The target is Protein yippee-like 1: MVKMTKSKTFQAYLPHCHRTYSCIHCRAHLANHDELISKSFQGSQGRAYLFNSVVNVGCGPAEERVLLTGLHAVADIYCENCKTTLGWKYEHAFESSQKYKEGKFIIELAHMIKDNGW

The starting antibody Fv, with heavy and light chains each numbered sequentially: VH: EVQLVQSGAEVKKPGSSVKVSCKASGGNFRRSKISWVRQAPGQGLEWMGAIIVEFDATNYAQKFQGRVTITADESTSTAYMELSSLRSEDTAVYYCARSWYWEDHIEYWGQGTLVTVSS VL: NFMLTQPHSVSESPGKTVTISCTRSSGSIYDNLVQWYQQRPGSAPTTVIYENSERASGVPDRFSGSIDSSSNSASLTISGLKTEDEADYYCQSNVSDPIIMIFGGGTKLTVL

Predicted structure:
């Protein structure tokens, strides 16, 4: 039996009792506040949050970029429902001190709104 | 309620090392950022570094890079800060401090550990 | 990275209002959240304001925080000063990526 679903069922809905961030354009759930790693990031649109996991998010192709903390491979991310740009995903960090970011997601505050559970 | 209890005061000679412990009780240690902040006599607060416990991810202030090591032991809920190659200007009170690792502010402070470096 | 500059000392009479400034040397004060800590003599610091203007639990509403883009600074304002407010006060921000804490130099508040 195939357990892994291709649908976004897990990623489409967060429990109503959790503090939720949603896409500002379409209100699709994006992340649970409990998955927040850091509020101290910056993107081109201002402040950004680093999340351990997200839902309803698609990734573009990874590309290497030189960031303030060194060389990284990152992929732009977008809302799966409305296709608005959200931020980026860290695919690879070349410095050992930055490895904790691998597989983690940046969403810019300009693209999200506090929704359920606040 | 979170409490942070630090190891006792120490007197050290120049060139030696000191390791200060910080035992946390209450809260979720794995979800913590443990920061180390020192204060020399009559001086302000100086951030030395921090560890995000869940990820074993450390960041150090440039001034202390190469001399400071911060670690955490989840099984005992204890963080450690080790400062090597001590000099007289390292005489200070060393605080551990805890926050949720996603928060920018410190929520709880330890009582401080006086480290005196003298010949 | 940037520096946070505070006056070395301020003083004011009981019942009056004092404002302690925290000026950021580079980049915008809006880029990073500002926290304020109180340290009484012989004690560890405690948090009074976080995220620019939020009071920590148990902090009286006569403590308030604000930021101002034109002066590129944060301010801690204490109204209705009491002698118990006499302490050192520190502002603090995090730098994004890596996560680094930056403290201001501290301000000694004297209540005369």
């Amino acid at each position: 039996m195939v357990k892994m679903t291709k649908s976004k069922t897990f990623q489409a809905y967060l429990p109503h009792c959790h503090r939720t961030y949603s896409c500002i354009h379409c209100r699709a759930h994006l992340a649970n506040h409990d998955e927040l790693i850091s509020k101290s990031f910056q993107g081109s649109q201002g402040r950004a949050y680093l999340f351990n996991s997200v839902v309803n998010v698609g990734c573009g192709p990874a590309e290497e970029r030189v960031l303030l903390t060194g060389l990284h491979a990152v992929a732009d991310i977008y809302c799966e429902n409305c296709k608005t740009t959200l931020g980026w995903k860290y695919e690879h960090a070349f410095e050992s001190s930055q490895k904790y970011k691998e597989g983690k997601f940046i969403i810019e505050l300009a693209h999200m709104i506090k929704d359920n559970g606040w | 309620e979170v409490q942070l209890v630090q190891s006792g005061a120490e007197v050290k000679k120049p060139g030696s090392s000191v390791k200060v412990s910080c035992k946390a009780s209450g809260g979720n240690f794995r979800r913590s950022k443990i920061s180390w902040v020192r204060q020399a006599p009559g001086q302000g607060l100086e951030w030395m570094g921090a560890i995000i416990v869940e990820f074993d991810a450390t960041n150090y202030a440039q001034k202390f890079q190469g001399r400071v090591t911060i670690t955490a032991d989840e099984s005992t809920s204890t963080a450690y800060m080790e400062l090597s190659s001590l000099r007289s200007e390292d005489t200070a009170v060393y605080y551990c401090a805890r926050s949720w690792y996603w928060e920018d502010h410190i929520e709880y402070w330890g009582q401080g550990t006086l480290v005196t470096v003298s010949s | 990275n940037f520096m946070l500059t505070q006056p070395h000392s301020v003083s004011e009479s009981p019942g009056k209002t004092v404002t302690i400034s925290c000026t950021r040397s580079s980049g915008s004060i809006y880029d990073n959240l500002v926290q304020w800590y109180q340290q009484r003599p012989g004690s560890a610091p405690t948090t009074v304001i976080y995220e620019n203007s939020e009071r920590a639990s148990g902090v009286p509403d006569r403590f308030s925080g604000s930021i101002d883009s034109s002066s590129n600074s944060a301010s801690l304002t204490i109204s209705g000063l009491k002698t118990e407010d006499e302490a050192d006060y520190y502002c603090q921000s995090n730098v994004s990526d890596p996560i680094i804490m930056i403290f201001g130099g501290g301000t000694k508040l004297t209540v005369l």

Every structure and every effect on binding described here is computed, not measured.

Versus the starting design, D to S at heavy position 104 is predicted to bind far worse. The aspartate, in CDR-H3, hydrogen-bonds to target S40. Serine can also form hydrogen bonds, but it is shorter and uncharged, so it may be a poor substitute. That remains an inference, because the variant has no reliably modelled complex.

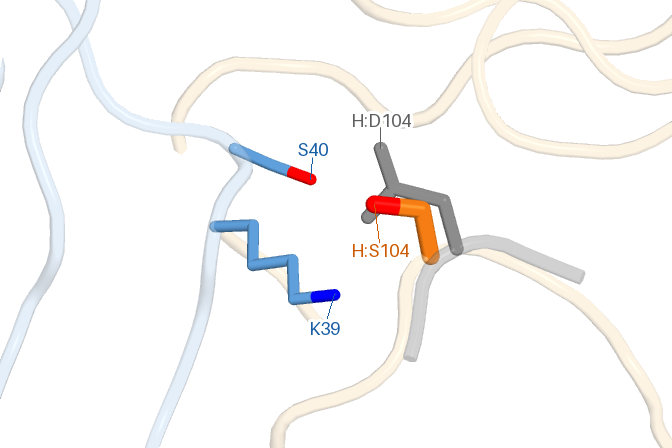
D to S at heavy position 104, with the old side chain in gray, the new one in orange, and target K39 and S40 in blue. The close-ups each come from a single predicted structure, whose polar contacts are dashed; a bond that most other predictions lack is treated as absent in the text.

Set the variant with D to Y at light position 31 against the starting design, and its predicted binding is weaker. This CDR-L1 aspartate uses its backbone to hydrogen-bond to target Q42. Tyrosine has the same backbone, yet the variant cannot be placed confidently on the target, suggesting that the added bulk or lost charge matters.

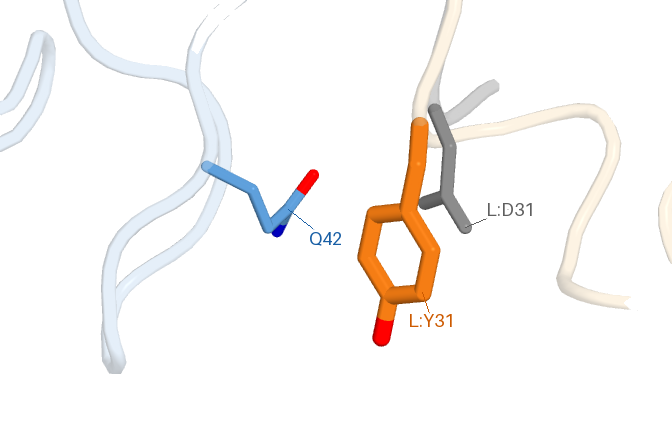
D to Y at light position 31, beside target Q42.

With F to H at heavy position 55, the complex is expected to hold far less tightly than the starting one. The CDR-H2 phenylalanine rests against target I37 and K104, and how the histidine variant sits is uncertain. A smaller, more polar ring probably suits the hydrocarbon of isoleucine and the long stem of lysine less well.

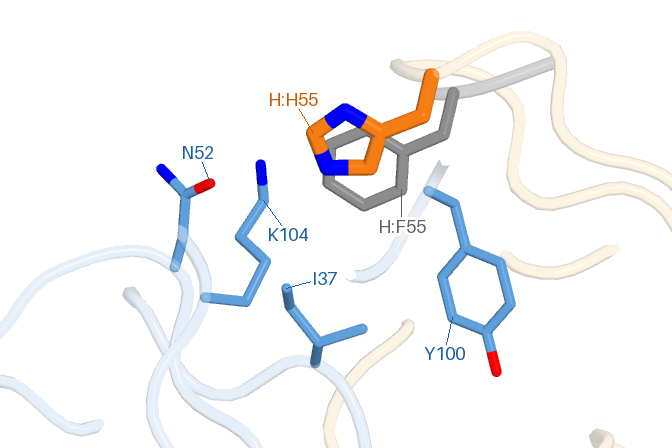
F to H at heavy position 55, among target I37, N52, Y100 and K104.

Y to L at heavy position 101 yields a binder predicted to grip about as firmly as the starting design. Leucine keeps this CDR-H3 position against target I37. Elsewhere, heavy R31 gains a hydrogen bond to the target D34 backbone, heavy I52 meets target Y100, and light D97 hydrogen-bonds to target Q98. Meanwhile heavy W102 leaves target I37, and light S96 stops packing against target S40 and F41. Gains and losses may cancel, and the substitution is not kept.

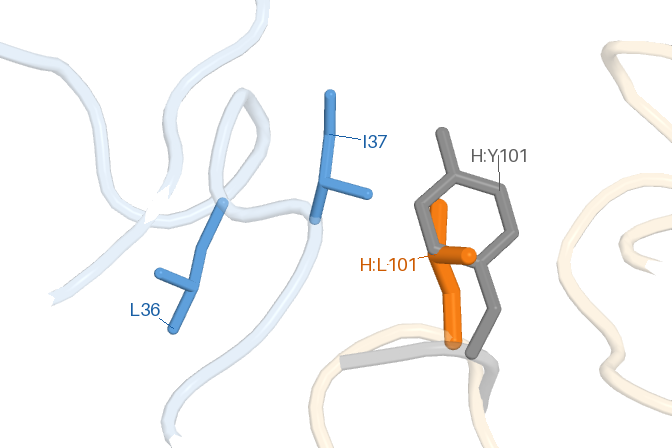
Y to L at heavy position 101, with target L36 and I37.

Versus the starting design, W to T at heavy position 102 is computed to bind worse. The CDR-H3 tryptophan lies against target L36 and I37. Threonine could cover much less of this greasy surface, but with no dependable structure for the variant, we cannot tell whether lost packing or altered loop shape is responsible.

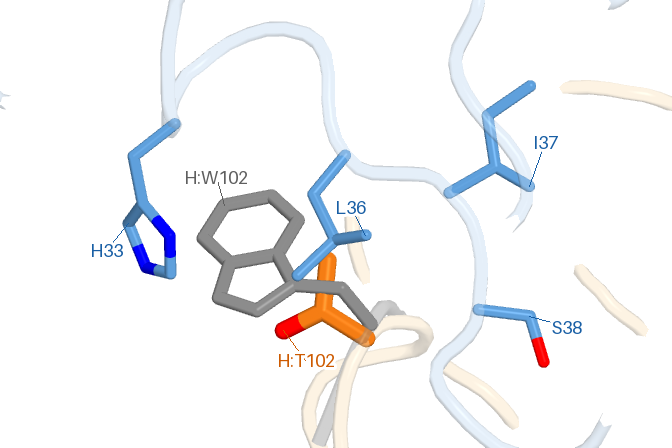
W to T at heavy position 102, near target H33, L36, I37 and S38.

For the variant with Y to F at heavy position 101, the prediction is weaker binding than the starting design. Tyrosine contacts target I37, whereas the phenylalanine variant finds no convincing placement. Only a hydroxyl is removed, and leucine does without one too, so the contacts do not explain this result.

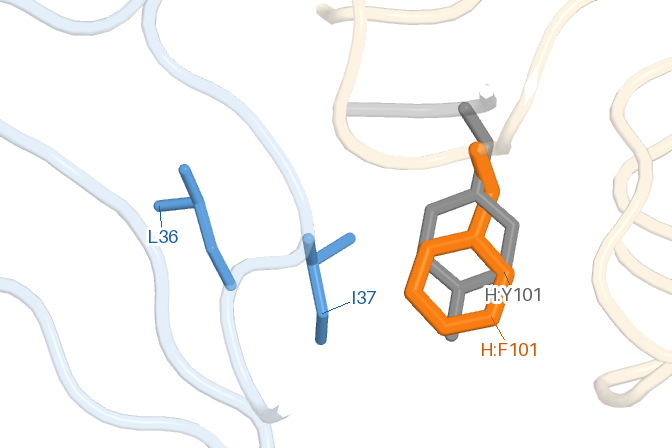
Y to F at heavy position 101, with target L36 and I37.

The complex carrying Y to E at heavy position 101 is predicted to hold more tightly than the starting one. Glutamate still lies against target I37, presumably through its methylene groups. Heavy R31 gains hydrogen bonds to the backbone of target D34 and L36, and heavy I52 reaches target Y100, while heavy W102 loses target I37. The benefit may therefore come from how neighbouring residues settle: unlike leucine, glutamate brings the bond to target L36 and spares the packing of light S96. This variant becomes the best design so far.

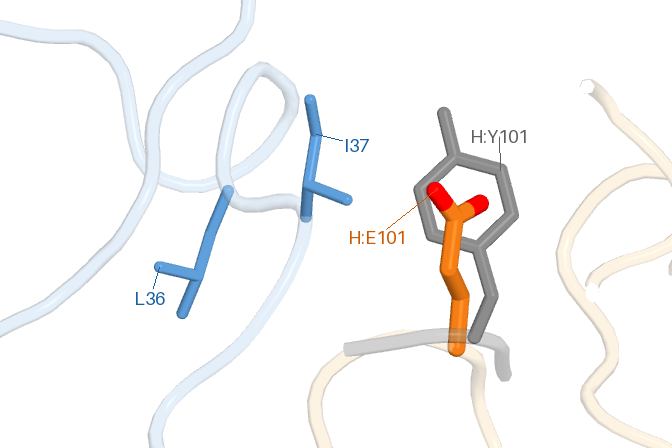
Y to E at heavy position 101, with target L36 and I37.

D to Q at heavy position 104 yields a binder expected to grip far less firmly than the best design so far. The aspartate that hydrogen-bonds to target S40 gives way to a longer, neutral amide, and no trustworthy complex emerges. Taken with the serine result, this suggests that polarity alone is insufficient and that aspartate's charge or reach matters.

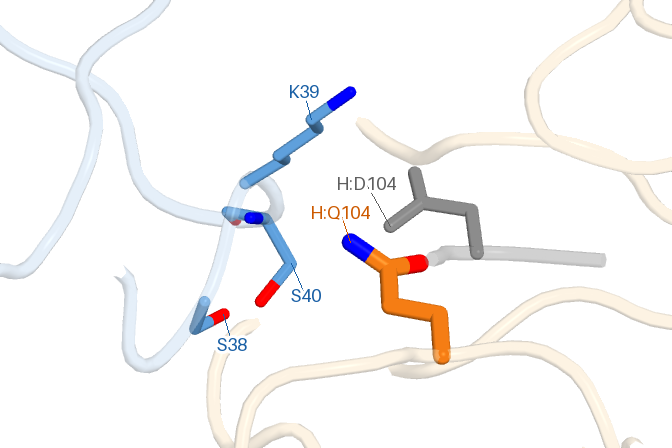
D to Q at heavy position 104, beside target S38, K39 and S40.

Versus the best design so far, D to W at light position 97 is predicted to bind far worse. This CDR-L3 aspartate packs against target F41 and T69, hydrogen-bonds to that threonine, and forms a salt bridge with target K101. The variant's arrangement is unresolved, but tryptophan cannot supply the negative charge and may be too large to fit.

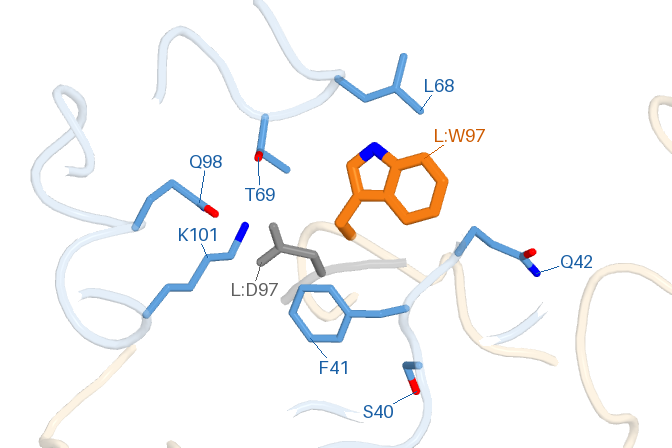
D to W at light position 97, among target residues including F41, T69 and K101.

Compare W to S at heavy position 102 with the best design so far, and the variant's modelled binding is tighter. In this background, tryptophan touches target L36 and shares a backbone-to-backbone hydrogen bond with target K39. Serine retains only the L36 contact, so the contacts alone do not explain the gain. A small, unbranched residue may let the loop settle more easily. Branched threonine fares worse, but it is tried alongside heavy Y101, so either shape or background could account for the difference. Heavy S102 is carried forward with heavy E101.

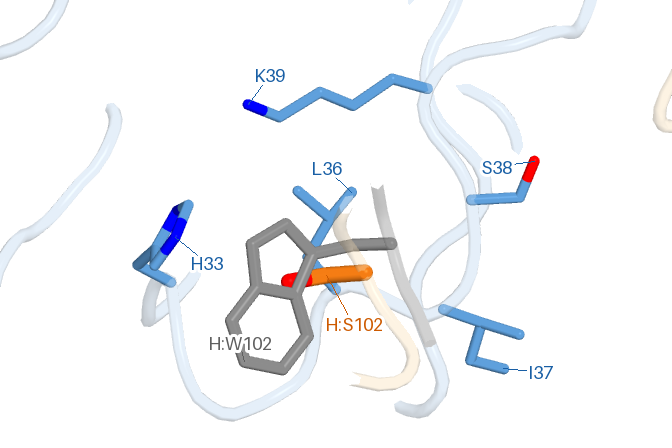
W to S at heavy position 102, near target H33, L36, I37, S38 and K39.

With R to M at heavy position 31, the complex is computed to hold less tightly than that of the best design so far. The CDR-H1 arginine hydrogen-bonds to the backbone of target D34 and L36, while methionine makes no lasting contact. Its side chain is long but has no hydrogen-bond donor, which probably explains the loss. Arginine stays.

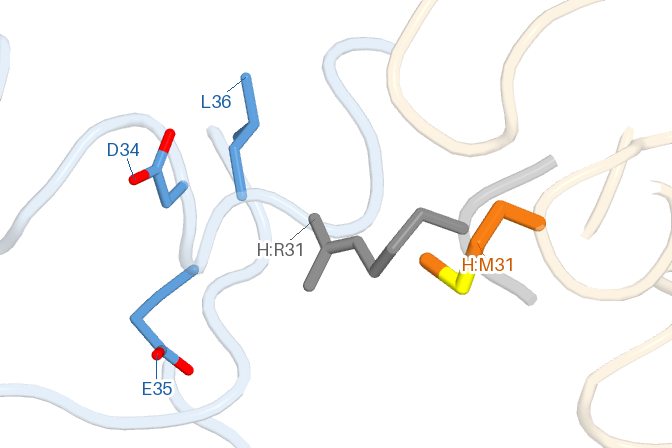
R to M at heavy position 31, beside target D34, E35 and L36.

P to T at light position 98 yields a binder predicted to grip far more firmly than the best design so far. Proline only grazes target T69 and Q98, and threonine only grazes target S40 and T69. The larger change is next door in CDR-L3, where light D97 gains a backbone-to-backbone hydrogen bond with target S40, a bond to the backbone of target Q42, and one from its own backbone to target K101. Removing proline's constraining ring plausibly frees the loop to make them. Heavy D104 loses its bond to target S40, and light S96 its packing against target S40 and F41, apparently an affordable price. The substitution is kept.

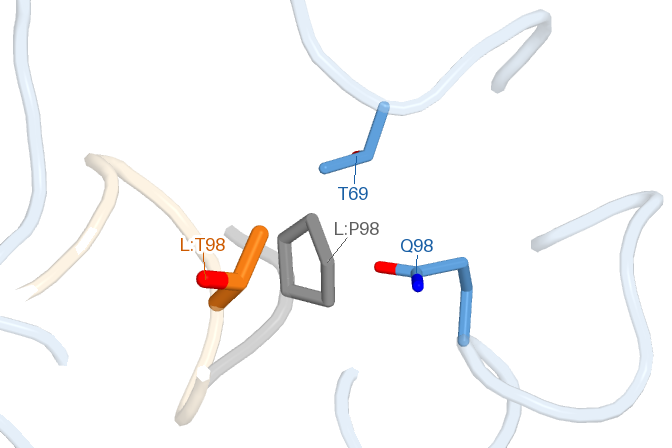
P to T at light position 98, with target T69 and Q98.

Versus the best design so far, T to S at heavy position 58 is expected to bind about equally well. This CDR-H2 threonine merely brushes target S97, and serine has no persistent contact. The missing methyl group seems to contribute little, and threonine is retained.

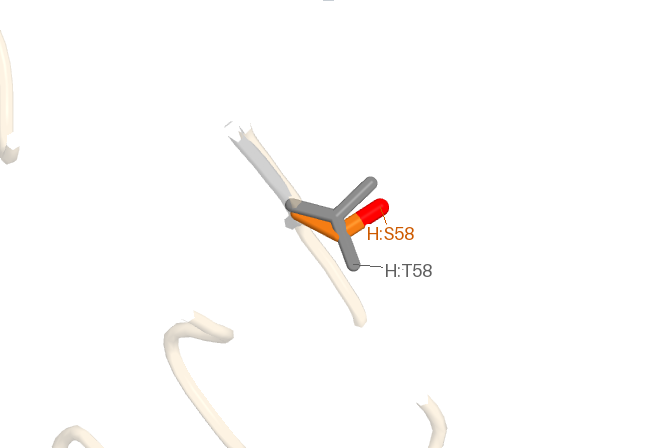
T to S at heavy position 58, with no target residue near enough to draw.

For the variant with L to Q at light position 33, predicted binding is about the same as for the best design so far. Both side chains at this CDR-L1 position lie against target R47, and glutamine adds a hydrogen bond to it. Such a bond may only repay the cost of stripping water from the polar groups. Leucine stays.

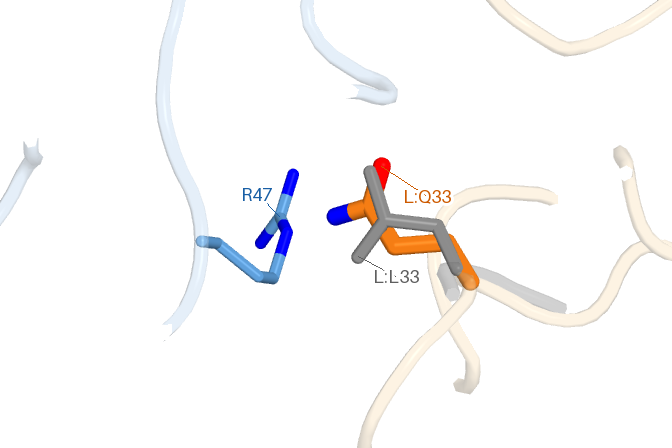
L to Q at light position 33, beside target R47.

The complex carrying E to I at heavy position 101 is predicted to hold about as tightly as that of the best design so far. Isoleucine preserves the packing against target I37, although heavy R31 loses its bond to the target L36 backbone. Neither that bond nor glutamate's charge therefore appears essential in this background. Glutamate is retained.

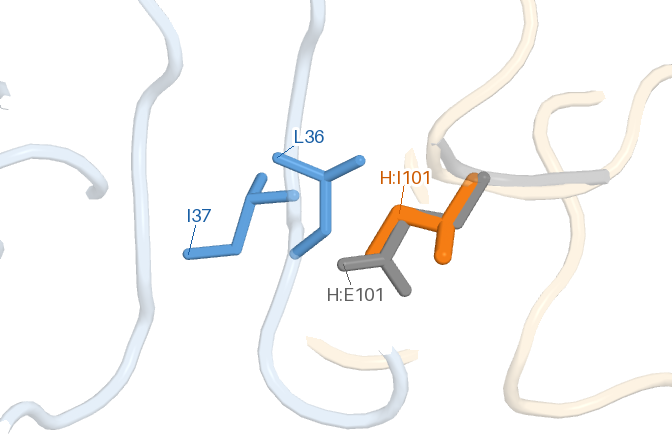
E to I at heavy position 101, with target L36 and I37.

The best design overall combines Y to E at heavy position 101, W to S at heavy position 102 and P to T at light position 98, and is predicted to bind far better than the start, with a confidently modelled interface.

Its sequence: VH: EVQLVQSGAEVKKPGSSVKVSCKASGGNFRRSKISWVRQAPGQGLEWMGAIIVEFDATNYAQKFQGRVTITADESTSTAYMELSSLRSEDTAVYYCARSWESEDHIEYWGQGTLVTVSS VL: NFMLTQPHSVSESPGKTVTISCTRSSGSIYDNLVQWYQQRPGSAPTTVIYENSERASGVPDRFSGSIDSSSNSASLTISGLKTEDEADYYCQSNVSDTIIMIFGGGTKLTVL

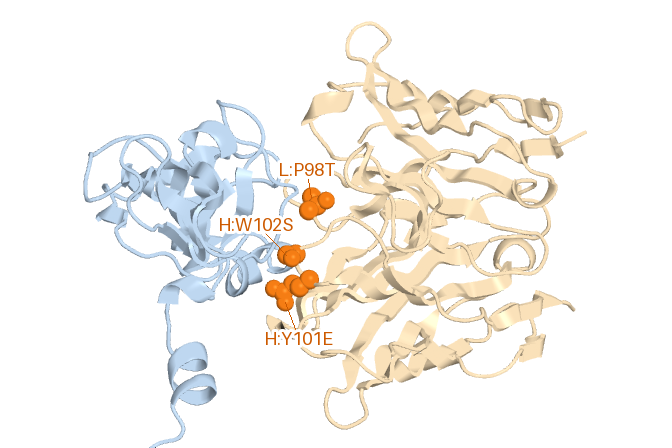
The whole final complex, with the target in pale blue, the binder in pale orange, and side chains that differ from the start as orange spheres.

The predictions favor a binder that follows the target stretch from D34 to Q42 and hydrogen-bonds to its backbone, using arginine at heavy 31 and aspartate at light 97, with threonine preferred over proline at light 98. They also favor nonpolar packing from CDR-H2: heavy F55 meets target I37, Y100 and K104, with heavy I52 and A57 joining it on that tyrosine. Acidic heavy E103 and light E51 pair with target K39, though no variant tests them.

Large aromatics appear unnecessary at heavy 101 and 102, where glutamate or isoleucine followed by serine serves against target I37 and L36. Aspartate remains the preferred choice at light 31 and heavy 104, although the latter is tested only before its bond to target S40 disappears. Heavy 58 tolerates serine, and light 33 glutamine. In the backgrounds tried, the predictions argue against bulky aromatics at light 31 and 97 and, on the heavy chain, against methionine at 31, histidine at 55, phenylalanine at 101, threonine at 102, and serine or glutamine at 104.